The target was the leucine-responsive regulatory protein from Gammaproteobacteria.

Target sequence: MYNIDDYDLKILTLLQANGRLTNQELSELIGLSASQCSRRRIALEQAQLILGYHARLARMPPGRRCLA

Starting minibinder sequence: SSSSRIVSATRRVTRLLRRGDVDAAIRVASKAGDVDTAATIFALALLTVIEEEEDDEEGSRRRYRRARRLQAEAERRIRALQQ

Co-folded model of the target and the binder:
């Protein structure tokens, strides 16, 4: 069973908003060290609470676009 | 700088969220920058409001689920406003 705390919730909420946030930026926003943010981020990924990171692409002229 | 702008906008959005005016909160966040910046501002404001609530462990899980849904909806609306 994976337990998440309030810092983990903050990391998840911020990364949902901006997946390009670095560990240094997370550190500045939530008040943990960058190394602590890195460890928590990795743990959340390993626990499959973060499934991945993806770009959002602009709409293209008519054509087929497949999203999984 | 960027951090100062985010902090200032975050305060405004936080006040609107405390009032329950989610529509205004989204609009203010959307005007503060591009989609990533606006979404970050909304997320910071949301986390500030949530931290003002004290809950047991089960309450924290409910807040997390609600926060994820609210953030996802805010992002959709921000993108729509900026198209």

All structures and binding changes were predicted by a computational model, not measured.

The first variant, T40S/E57N, was predicted to destabilize binding relative to the starting design, which remained the parent. Binder Thr40, on helix 3, had grazed target Leu14, Ala17 and Asn18, while binder Glu57, in a loop, had just reached target Asn3. The variant could not be placed reliably on the target, a result that such light contacts did not explain.

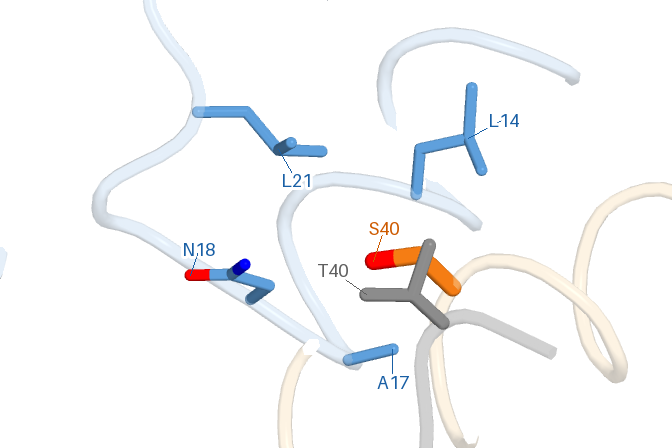
T40S with target Leu14, Ala17, Asn18 and Leu21; in close-ups the old side chain is gray, the new one orange and the target residues blue. Only one of the repeated predictions is pictured each time, with dashes for its possible hydrogen bonds; the text goes by what most predictions agree on, which may be fewer bonds.

In the A43R/E51A variant, predicted recognition of the target was poorer than in the parent. On binder helix 3, Ala43 had rested against target Thr13, and binder Glu51 had formed a salt bridge with target Lys10. No dependable binding geometry emerged. Crowding by the long arginine, removal of the charge pair, or both may have been responsible.

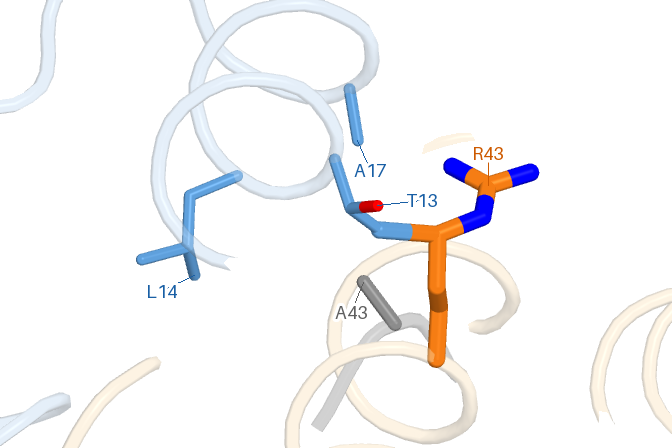
A43R with target Thr13, Leu14 and Ala17.

For binding to the target, D36E/L47Y was predicted to be detrimental. Both sites lay on binder helix 3, where Asp36 had met target Asn18 and binder Leu47 had nestled among target Lys10, Thr13 and Leu14. The variant's placement was uncertain. A rigid, hydroxyl-bearing ring may have fitted the leucine site poorly, although the longer acid at position 36 could also have contributed.

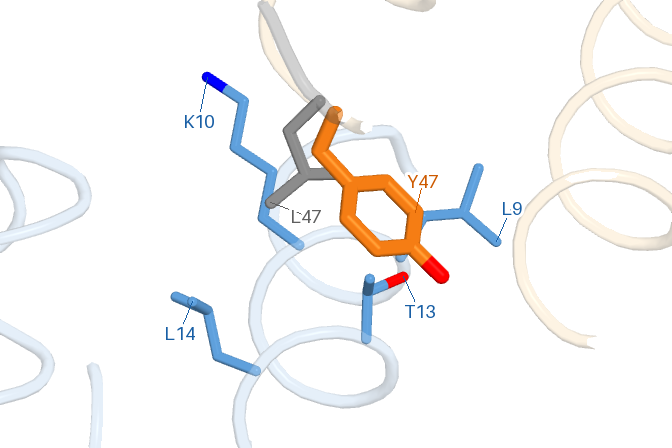
L47Y, superimposed on the parent's pose, with target Leu9, Lys10, Thr13 and Leu14.

The computed binding outlook for V7R/T10A was strongly positive, and this variant became the parent. Neither Val7 nor Thr10, on binder helix 1, had made a persistent target contact. The new Arg7 hydrogen-bonded to the backbone of target Glu28, whereas binder Ala10 stayed disengaged and binder Leu44 lost its packing against target Leu14 and Leu29. Arginine's length and hydrogen-bond donors suit it to reaching a backbone carbonyl, a plausible source of the gain, but neither mutation was tested alone.

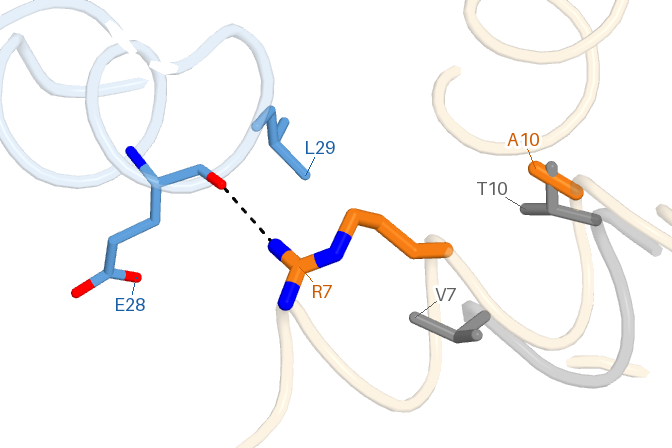
V7R and T10A with target Glu28 and Leu29.

The variant T40V/Y64R was predicted to be strongly destabilizing for binding. Binder Val40 kept threonine's glancing contacts with target Leu14, Ala17, Asn18, Leu21 and Leu29. On binder helix 4, Arg64 lay against target Leu9 as tyrosine had, and binder Leu44 regained target Leu14. These contacts did not account for so large a decline, though a charged side chain may be a poorer partner for leucine than an aromatic ring.

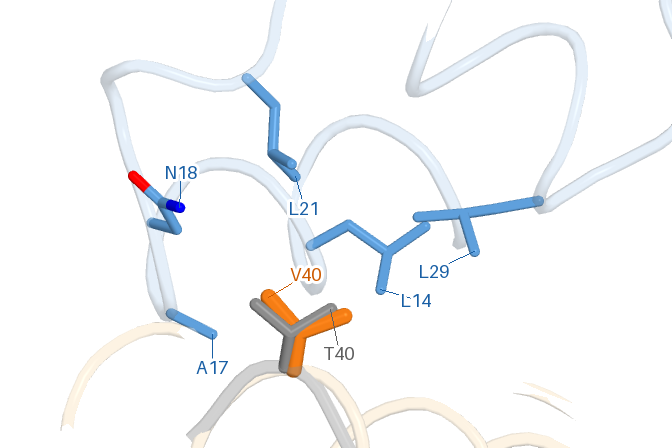
T40V with target Leu14, Ala17, Asn18, Leu21 and Leu29.

In the A43L/Y64I variant, modelled recognition of the target was far poorer than in the parent. Binder Ala43 and Tyr64 had contacted target Thr13 and Leu9, respectively, but the variant adopted no well-defined position. Both replacements were hydrophobic, which suggested a problem of shape: leucine may have overfilled the space at position 43, or isoleucine may have lacked the reach of tyrosine.

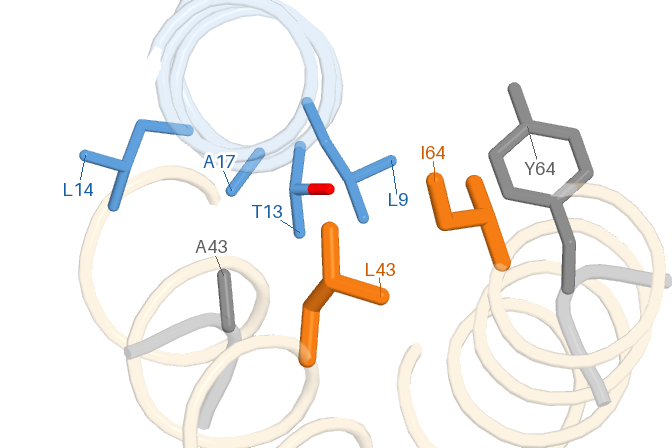
Y64I and A43L, superimposed on the parent's pose, with target Leu9, Thr13, Leu14 and Ala17.

As far as target binding went, D36K/L47Q was computed to be highly detrimental. Binder Leu47 had contacted target Leu9, Lys10, Thr13 and Leu14; glutamine kept the Leu9 and Lys10 contacts and hydrogen-bonded to Thr13, but lost Leu14. Binder Lys36 only brushed target Asn18, where aspartate had packed, and binder Glu51 approached the like-charged target Asp6. The new hydrogen bond apparently could not offset the reduced packing and possible repulsion.

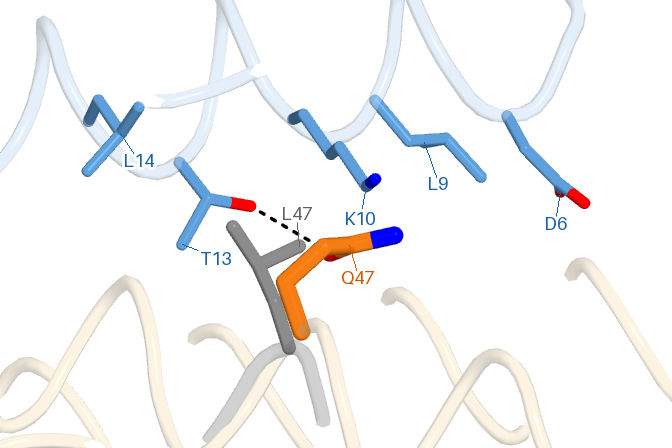
L47Q with target Asp6, Leu9, Lys10, Thr13 and Leu14.

The predicted binding outlook for S3Q/E75I was negative. On binder helix 1, Ser3 had sat against target Glu28, which glutamine scarcely reached. On binder helix 4, Glu75 had skimmed target Gln16 and Ala17, and isoleucine settled against that alanine. Binder Gln71 also gained a hydrogen bond to target Gln16. The loss at position 3 may have outweighed these gains, but the two mutations could not be judged separately.

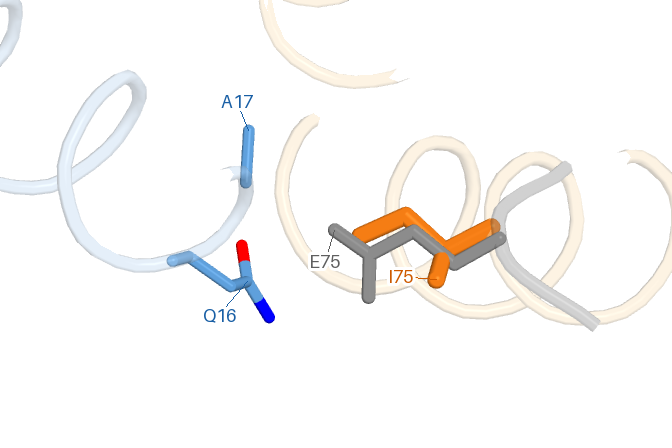
E75I with target Gln16 and Ala17.

The variant A39L/E51N was modelled as destabilizing for binding. Leu39, on binder helix 3, contacted target Ala17 just as alanine had. Binder Asn51 retained only a slight touch with target Lys10 in place of the salt bridge, while binder Thr40 gained a hydrogen bond to target Asn18 and packing against target Leu21. The short, neutral asparagine may have left the lysine without a good partner, and the added bulk at position 39 may also have carried a cost.

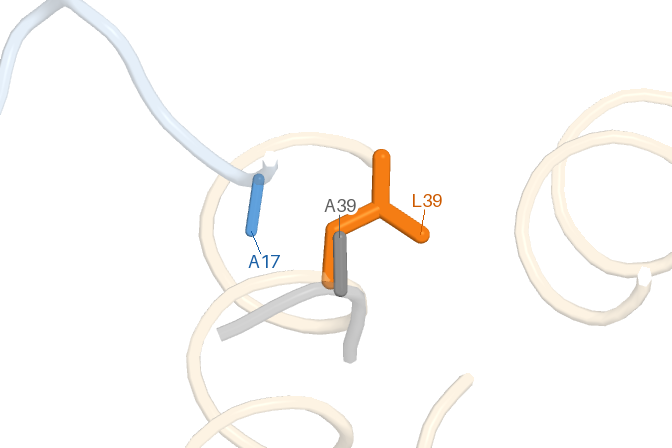
A39L with target Ala17.

In the A39P/R79F variant, recognition of the target was expected to be poorer than in the parent. Binder Pro39 still met target Ala17, and Phe79, on binder helix 4, kept the contact with target Arg56 without arginine's like charge. Binder Glu75 gained a salt bridge to that target residue. However, binder Arg7 and Asp36 lost their respective contacts with target Glu28 and Asn18, and binder Asp55 neared the similarly acidic target Asp6. Proline, lacking a backbone hydrogen-bond donor, may have distorted helix 3 and masked any benefit at position 79.

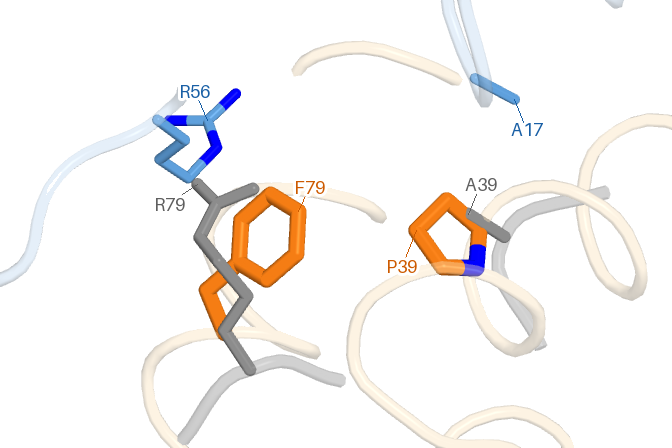
R79F and A39P with target Ala17 and Arg56.

For binding to the target, D36E/L47N was predicted to be highly detrimental. Binder Glu36 preserved the contact with target Asn18 and added a salt bridge to target Arg20. Binder Asn47 stayed against target Lys10 and Thr13, hydrogen-bonding to the latter, but gave up leucine's contacts with target Leu9 and Leu14. As with glutamine at this site, new polar interactions seemed a poor exchange for hydrophobic packing.

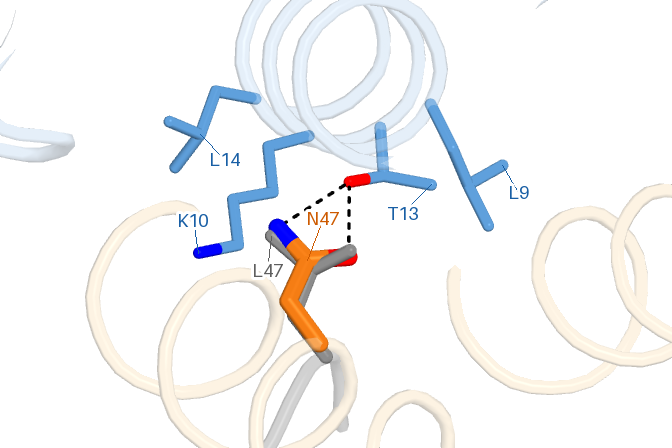
L47N with target Leu9, Lys10, Thr13 and Leu14.

The modelled binding outlook for A39Q/A43Y was strongly negative. Binder Ala39 and Ala43, one helical turn apart, had lain against target Ala17 and Thr13, respectively. With both enlarged, no convincing complex was obtained. The small methyl groups probably allowed the two helices a close approach that glutamine, tyrosine or both obstructed.

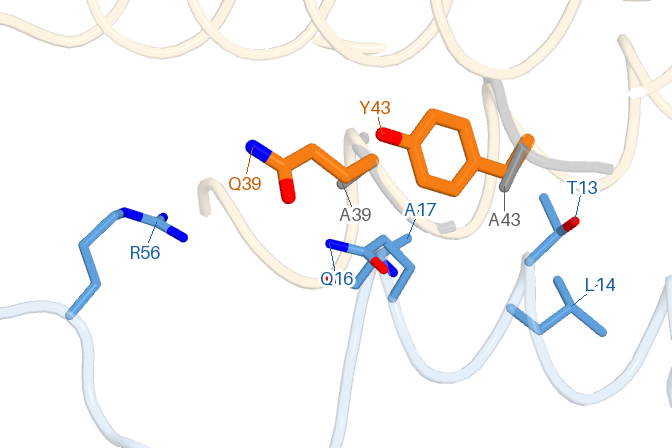
A43Y and A39Q, superimposed on the parent's pose, with target Thr13, Leu14, Gln16, Ala17 and Arg56.

The variant L47R/E51S was computed to be strongly destabilizing for binding. It removed both the binder leucine seated among target Leu9, Lys10, Thr13 and Leu14 and the glutamate paired with that lysine. Its bound position remained unresolved. Arginine would have brought a positive charge to a largely nonpolar patch beside target Lys10, with serine unable to compensate.

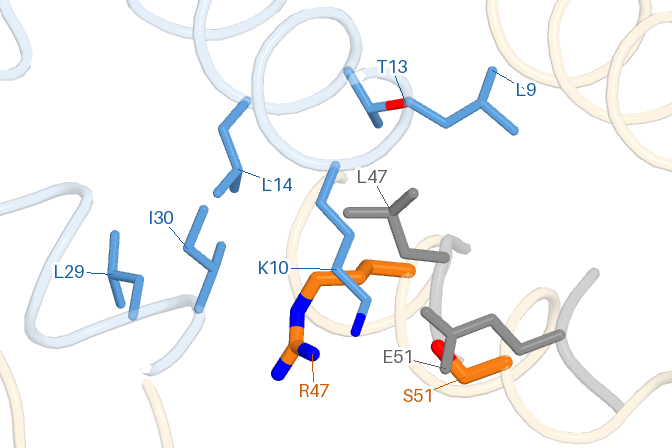
L47R and E51S with target Leu9, Lys10, Thr13, Leu14, Leu29 and Ile30.

In the S3R/L47E variant, predicted recognition of the target was much poorer than in the parent. Binder Ser3 had contacted target Glu28, and binder Leu47 had covered the patch around target Lys10 and Thr13. Each new charge was opposite to that of a nearby target residue, yet no trustworthy arrangement resulted. The cost of burying a carboxylate at position 47 may have exceeded any electrostatic attraction.

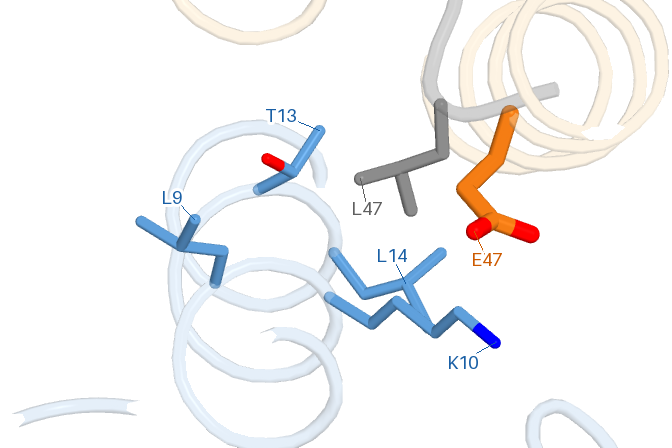
L47E with target Leu9, Lys10, Thr13 and Leu14.

As far as target binding went, R68A/Q71L was predicted to be beneficial, and both mutations were carried into the new parent. On binder helix 4, Arg68 had held no lasting contact, whereas Ala68 hydrogen-bonded through its backbone to target Gln16. Binder Gln71 had contacted target Gln16 and hydrogen-bonded to the backbone of target Thr13; leucine instead spread across target Thr13, Gln16 and Ala17. Broader nonpolar coverage, a closer approach at position 68, or both may have more than repaid the lost bond.

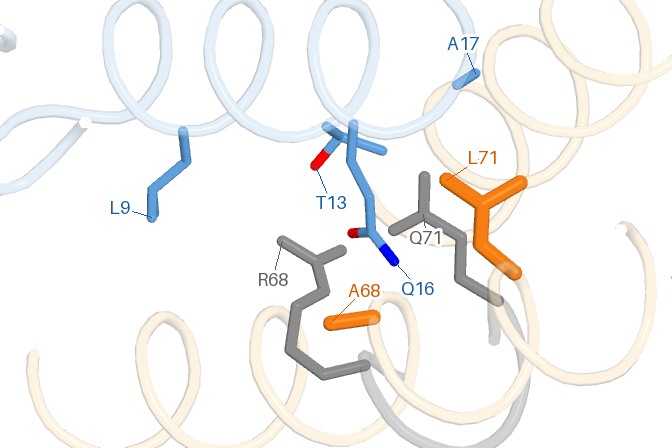
Q71L and R68A with target Leu9, Thr13, Gln16 and Ala17.

The computed binding outlook for L47A/D55P was negative. Binder Ala47 still met target Lys10 and Thr13 but fell short of target Leu14, and loop position 55 had no consistent target contact before or after. Binder Ser3 gained a hydrogen bond to target Glu28, and binder Ile6 and Ala43 gained contacts with target Leu29 and Thr13, respectively, while binder Asp36 lost target Asn18. Trimming the leucine probably left its site underfilled, although an effect of proline on the loop could not be excluded.

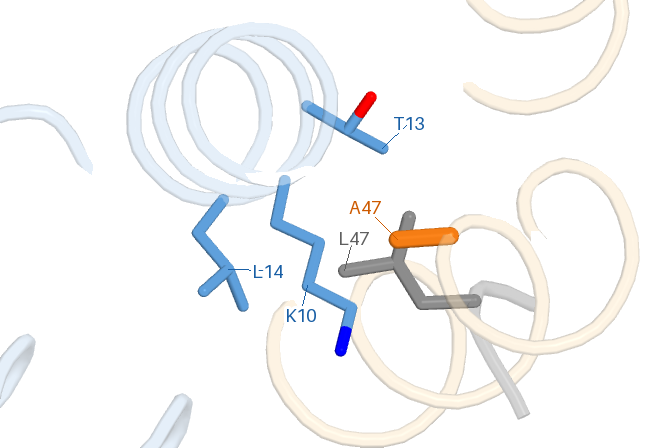
L47A with target Lys10, Thr13 and Leu14.

The variant L47F/L71V was predicted to destabilize binding. Binder Phe47 retained leucine's contacts with target Lys10, Thr13 and Leu14, but binder Val71 kept only target Thr13, losing target Gln16 and Ala17. Binder Glu51 also ceased to pack against target Lys10. New contacts from binder Leu44, Tyr64 and Arg65 to target Leu29, Asp6 and Leu9, respectively, evidently did not compensate. Valine may have been too short, or the phenyl ring may have displaced its neighbours.

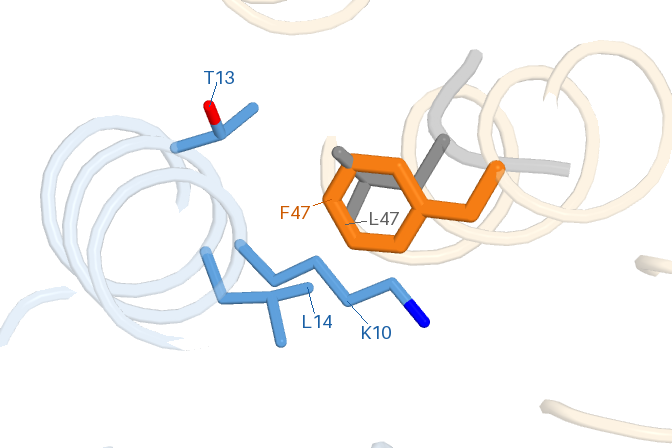
L47F with target Lys10, Thr13 and Leu14.

In the E51I/E75M variant, predicted recognition of the target was improved over the parent, and both mutations were kept. Binder Ile51 gave up the salt bridge but lay against target Asp6 and Lys10. Binder Met75 rested on target Ala17, whereas glutamate had only skimmed target Gln16 and Arg56. Binder Ala43 and Leu44 regained target Thr13 and Leu14, respectively, and binder Leu47 exchanged target Leu14 for target Leu9. The charge pair thus appeared dispensable when nonpolar packing replaced it, although the gain could not be assigned to either mutation.

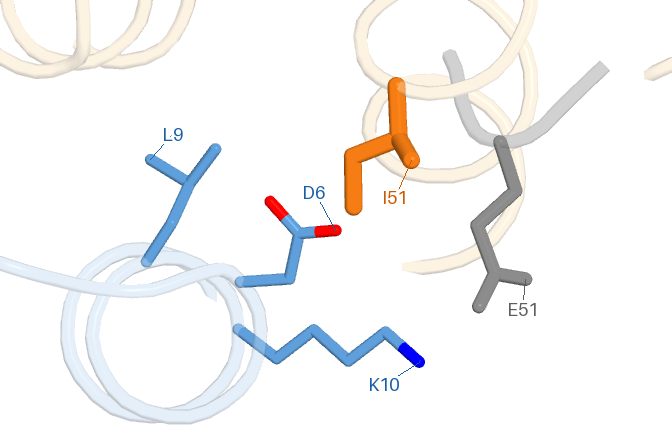
E51I with target Asp6, Leu9 and Lys10.

This last variant, V7R/T10A/E51I/R68A/Q71L/E75M relative to the start, was the best overall. Its interface was modelled with confidence, and it was predicted to bind far better than the starting design.

Final sequence: SSSSRIRSAARRVTRLLRRGDVDAAIRVASKAGDVDTAATIFALALLTVIIEEEDDEEGSRRRYRRAARLLAEAMRRIRALQQ

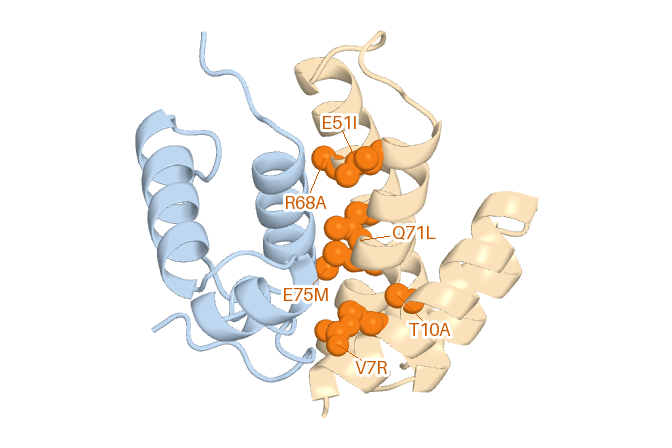
The whole final complex, with the target pale blue, the binder pale orange and the side chains that differ from the start shown as orange spheres.

Taken together, the predictions favored a largely nonpolar face on binder helices 3 and 4, set against the target helix bearing Asp6, Leu9, Lys10, Thr13, Leu14, Gln16 and Ala17. Because mutations came in pairs, the preferences at individual positions remained inferences. On binder helix 3, they were alanine at 39 and 43, leucine at 47 and isoleucine at 51, alongside the retained Asp36, Thr40 and Leu44. On binder helix 4, they were tyrosine at 64, alanine at 68 and nonpolar side chains with good reach at 71 and 75, namely leucine and methionine. Polar contacts flanked this face, with binder Arg7 reaching the backbone of target Glu28 and binder Arg63 pairing with target Asp6.

The predictions disfavored variants with larger residues at binder position 39 or 43, proline at 39, a shorter side chain at 71, or small residues at 51 that removed the salt bridge without supplying packing. The most consistent warning was against replacing binder Leu47, whether with a polar, charged, aromatic or smaller residue.